Biochemist: The target is the human adapter protein SH3BGRL: VIRVYIASSSGSTAIKKKQQDVLGFLEANKIGFEEKDIAANEENRKWMRENVPENSRPATGYPLPPQIFNESQYRGDYDAFFEARENNAVYAFLGLTAPPGSKEAEVQAKQQA

The starting antibody Fv, numbered sequentially along each chain, is: VH: EVQLVESGAEVKKPGSSVKVSCKASGGTFSNYAISWVRQAPGQGPEWMGGIIPILGIAKYAPKFQGRVTITADDFAGTVYMELSSLRSEDTAMYYCAKDSSGWYEFDYWGKGTTVTVSS VL: QSVLTQPPSVSAAPGQKVTISCSGSSSNIGNNYVSWYQQLPGTAPKLLIYENNKRPSGIPDRFSGSKSGTSATLGITGLQTGDEANYYCGTWDSSLSAYEVFGGGTKLTVL

Structural biologist: Every structure and binding effect here is computed rather than measured.

Biochemist: Does VH Glu105Asp with VL Asn32Asp/Glu100Val enhance affinity over the starting parent?

Structural biologist: No, predicted affinity is comparable, so the parent stays. In CDR-L1, VL Asp32 turns a glancing contact with target Lys46 into a salt bridge, but it also sits near target Glu50, where repulsion may offset the gain. The other two positions make no steady contact before or after.

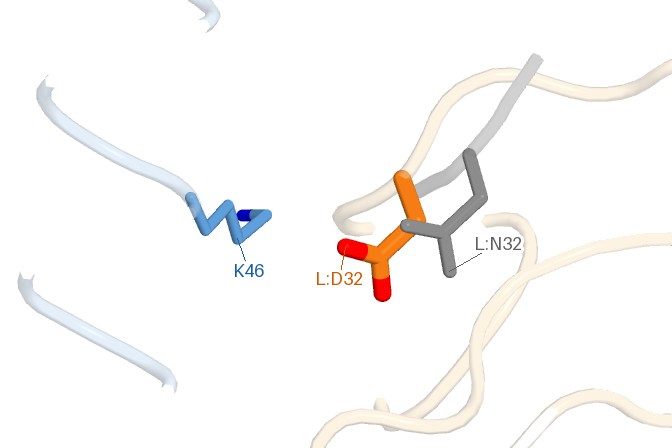
VL Asn32Asp beside target Lys46, with the old side chain gray, the new one orange and the target blue. Dashes in these pictures mark polar contacts in a single prediction; the description keeps to bonds found in a majority of the models.

Biochemist: What does VH Leu55Tyr/Ser101Val/Trp103Lys do to affinity?

Structural biologist: It is predicted to lower it. In the parent, VH Leu55 in CDR-H2 rests against target Tyr62 and Pro65 and hydrogen-bonds through its backbone to Ser9 and Ser10. In CDR-H3, Trp103 lies against target Arg49 and Glu50, while VH Ser101 only grazes the surface. The candidate cannot be placed reliably, so disrupted packing is only a guess.

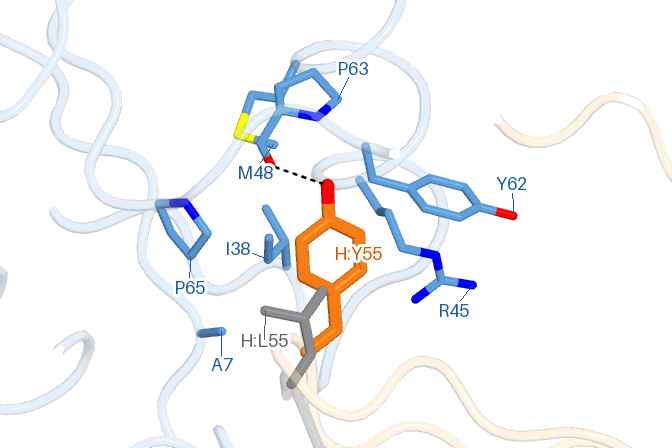
VH Leu55Tyr among target Ala7, Ile38, Tyr62 and Pro65.

Biochemist: Predict the consequence of VH Leu55Val with VL Ala98Tyr.

Structural biologist: Probably weaker engagement, again without a trustworthy structure. Valine may be too short to fill leucine's place against target Tyr62 and Pro65. Alternatively, tyrosine may crowd CDR-L3, where VL Ala98 just brushes target Glu42.

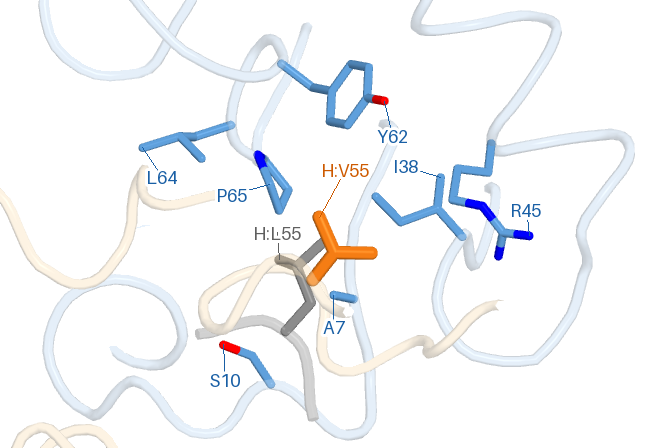
VH Leu55Val among target Ser10, Tyr62, Leu64 and Pro65.

Biochemist: With VH Asn31Ser/Glu105Asp and VL Glu100Val, would the binder hold on more firmly?

Structural biologist: No, less firmly in the prediction. VH Asn31 in CDR-H1 hydrogen-bonds to the backbone of target Thr60 and touches Gly61 and Leu64. The other two mutations appear in the neutral first candidate, so suspicion falls on the shorter serine, though no dependable structure shows what it loses.

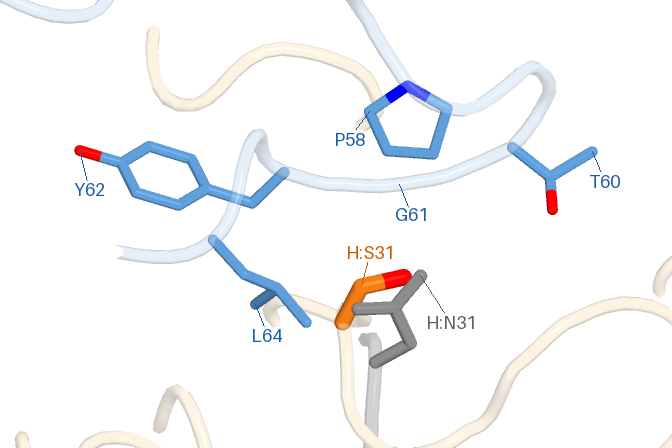
VH Asn31Ser beside target Thr60, Gly61, Tyr62 and Leu64.

Biochemist: What is the expected affinity change for VH Thr28Pro with VL Asn31Asp/Asn32Asp?

Structural biologist: An increase is expected, and this becomes the parent. VL Asp31 keeps asparagine's backbone hydrogen bond to target Lys46 and adds a salt bridge to it. VL Asp32 only skims target Lys46 and Arg49, and VH position 28 still has no steady contact. Negative charge facing this basic patch of helix is a plausible cause, though no mutation is isolated.

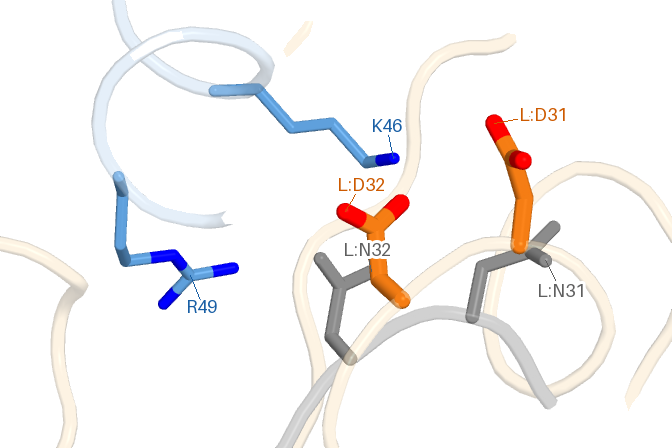
VL Asn31Asp/Asn32Asp facing target Lys46 and Arg49.

Biochemist: Does VH Ser30Met with VL Tyr33Trp enhance affinity over this parent?

Structural biologist: No, computed affinity is comparable, and neither is kept. VL Trp33 reaches target Arg49 and Glu50, which tyrosine does not steadily touch, while VH Met30 loses serine's faint contact with target Tyr62. The added packing brings no evident net benefit.

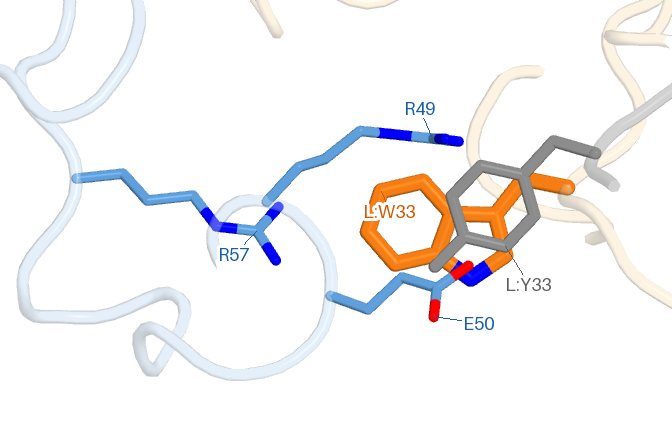
VL Tyr33Trp near target Arg49, Glu50 and Arg57.

Biochemist: What does VH Asn31Asp alone do to affinity?

Structural biologist: Nothing meaningful; predicted affinity holds steady and the parent stays. Here asparagine only grazes target Thr60 and Tyr62, and the similarly sized aspartate does likewise, also brushing Leu64. The charge seems tolerated but finds no partner.

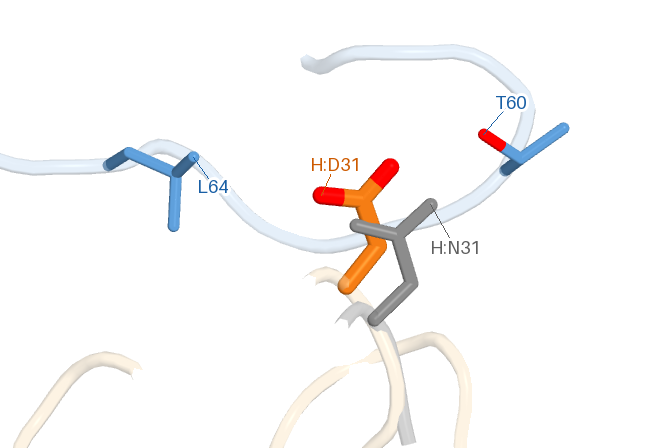
VH Asn31Asp beside target Thr60 and Leu64.

Biochemist: What do you predict for VH Trp103Lys with VL Lys54His?

Structural biologist: Probably weaker engagement. VH Lys103 still lies against target Arg49, but replaces a broad ring with a positive charge near target Arg57. In CDR-L2, His54 loses lysine's salt bridge to target Glu54. Either change could be responsible.

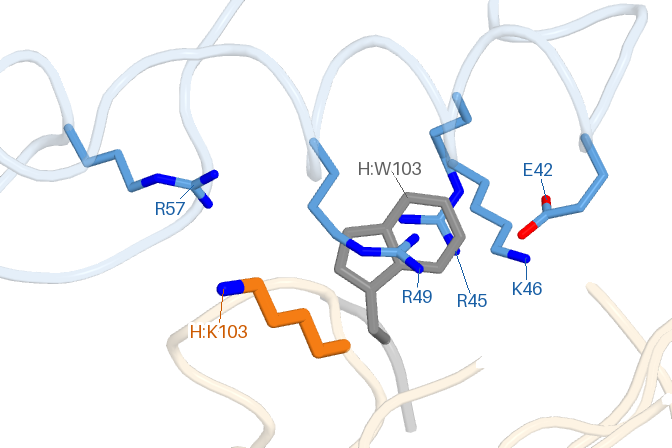
VH Trp103Lys among target Arg45, Lys46, Arg49 and Arg57.

Biochemist: Would VH Ile52Met/Ala58Thr give a firmer hold?

Structural biologist: Yes, the modelled hold is firmer, and both CDR-H2 mutations carry forward. VH Met52 retains isoleucine's contact with target Tyr62 and also reaches Arg45, perhaps because it is longer and more flexible. VH position 58 makes no steady contact either way, though an indirect contribution remains possible.

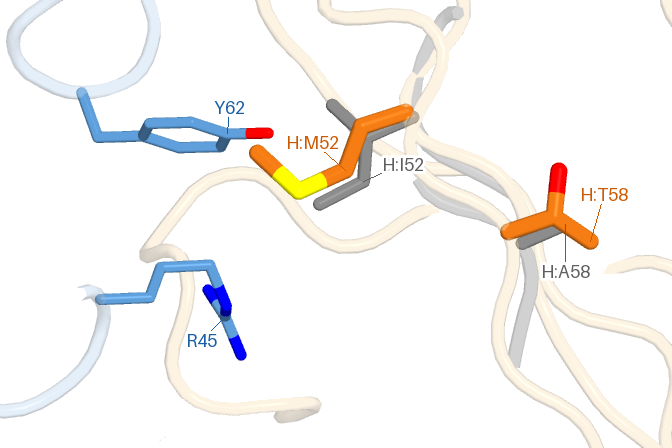
VH Ile52Met/Ala58Thr with target Arg45 and Tyr62.

Biochemist: What change is expected for VH Ser100Val/Trp103Asp with VL Asp31Glu?

Structural biologist: A large predicted decrease. The parent's VH Trp103 covers target Arg49 and Glu50, VL Asp31 pairs with target Lys46, and VH Ser100 lightly touches target Gly61 and Tyr62. Losing the ring or lengthening the acid could hurt, but the candidate's placement is too uncertain to tell.

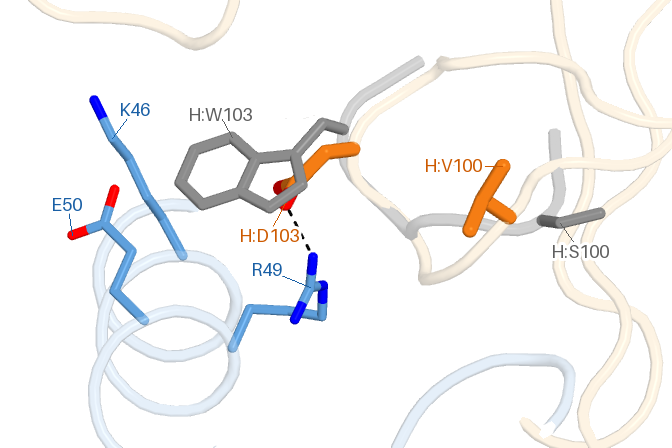
VH Ser100Val/Trp103Asp with target Lys46, Arg49 and Glu50.

Biochemist: In which direction does VH Asn31Ser/Trp103Lys with VL Asp31Trp push binding?

Structural biologist: Downward, by prediction. VH Ser31 still hydrogen-bonds to target Tyr62 but loses the packing against Gly61 and Leu64. VH Lys103 again brings like charge near target Arg57, and VL Trp31 trades the salt bridge with target Lys46 for packing. All three may contribute.

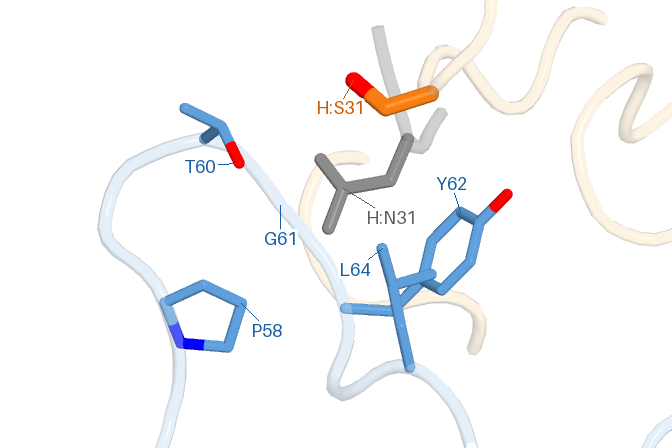
VH Asn31Ser near target Pro58, Gly61, Tyr62 and Leu64.

Biochemist: Does VH Gly50Ser with VL Glu51Asp/Lys54Arg/Ser94Arg enhance affinity?

Structural biologist: Yes, predicted affinity is greatly enhanced, making this the parent. In CDR-L3, Arg94 forms a salt bridge with target Glu43 where serine has no steady contact, although it also approaches the like-charged target Lys46. VL Asp51 now grazes target Arg49, VL Arg54 loses a faint contact with target Glu54, and VH position 50 still has no steady partner. The new bridge is the most visible explanation, but contacts also shift in CDR-H2 and CDR-H3, and the four mutations cannot be separated.

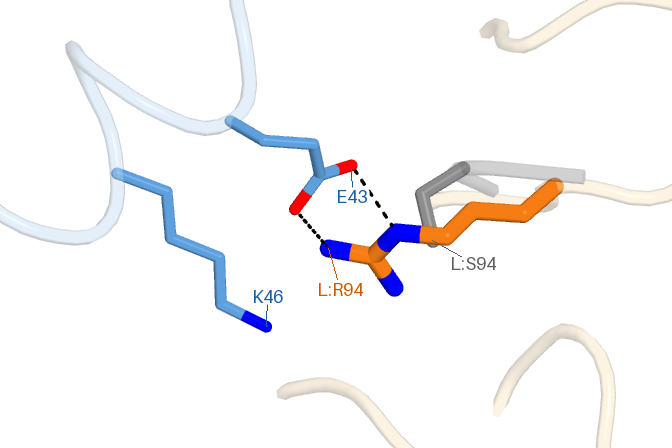
VL Ser94Arg beside target Glu43 and Lys46.

Biochemist: What does VH Gly56Ala with VL Trp92Tyr do to affinity?

Structural biologist: Nothing meaningful in the prediction, so the parent stays. VH Ala56 exchanges glycine's backbone hydrogen bond to target Ser9 for packing. VL Tyr92 rests against target Glu42 as tryptophan does and adds a hydrogen bond. The gain and loss may cancel.

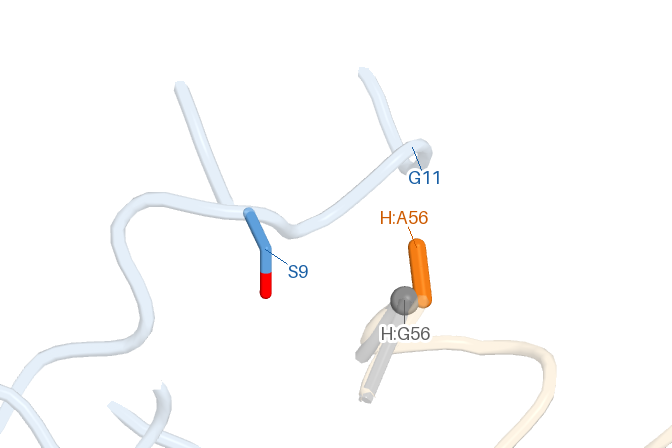
VH Gly56Ala beside target Ser9 and Gly11.

Biochemist: Predict the consequence of VH Gly102Trp/Trp103Asp.

Structural biologist: Probably much weaker engagement. VH Trp103 spans target Glu42, Arg45, Lys46 and Arg49, whereas aspartate keeps only Arg49, albeit with a salt bridge. VH Trp102 retains the backbone hydrogen bond to target Arg45 and presses against Arg45 and Tyr62, but VH Met52 loses those same partners. The new ring may simply displace existing packing.

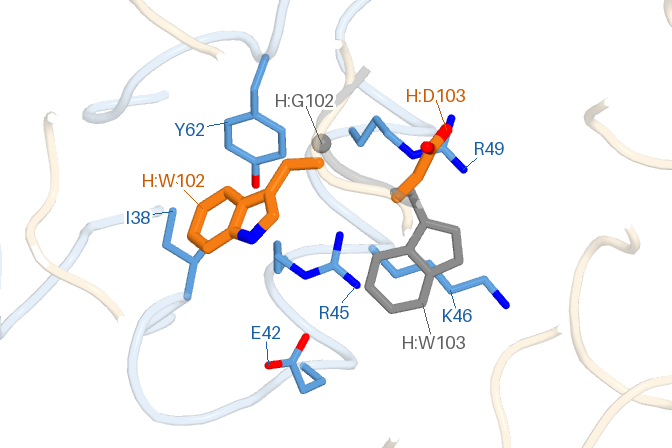
VH Gly102Trp/Trp103Asp among target Glu42, Arg45, Lys46, Arg49 and Tyr62.

Biochemist: Which design is best overall?

Structural biologist: The one carrying VH Thr28Pro/Gly50Ser/Ile52Met/Ala58Thr and VL Asn31Asp/Asn32Asp/Glu51Asp/Lys54Arg/Ser94Arg. It is predicted to bind far better than the start, with a confidently modelled interface. Its sequence is: VH: EVQLVESGAEVKKPGSSVKVSCKASGGPFSNYAISWVRQAPGQGPEWMGSIMPILGITKYAPKFQGRVTITADDFAGTVYMELSSLRSEDTAMYYCAKDSSGWYEFDYWGKGTTVTVSS VL: QSVLTQPPSVSAAPGQKVTISCSGSSSNIGDDYVSWYQQLPGTAPKLLIYDNNRRPSGIPDRFSGSKSGTSATLGITGLQTGDEANYYCGTWDRSLSAYEVFGGGTKLTVL

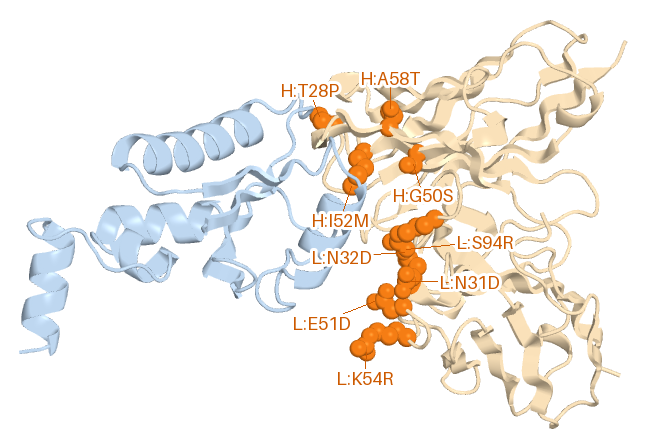
The final complex, with the target pale blue, the binder pale orange and side chains that differ from the start as orange spheres.

Biochemist: So what does this target want from a binder?

Structural biologist: The predictions favor hydrophobic packing flanked by matched charges. In CDR-H2, that means methionine at VH 52 against target Arg45 and Tyr62, and leucine at VH 55 against target Ala7, Tyr62 and Pro65, with the loop's backbone bonding to target Ser9 and Ser10. VH 103 favors tryptophan lying along the target helix from Glu42 to Arg49. Asparagine at VH 31 suits the backbone of target Thr60 and Tyr62, and aspartate appears tolerated.

Around that core, the favored design has arginine at VL 94 for target Glu43, glutamate at VH 105 for target Arg49, and aspartates at VL 31 and 32 for target Lys46, with VL Asp32 supplying that salt bridge in the final model.

The predictions disfavor candidates with lysine or aspartate at VH 103, tyrosine or valine at VH 55, or serine at VH 31, although each appears only alongside other mutations. They also suggest that a new salt bridge is not enough by itself, particularly when it costs broad aromatic packing.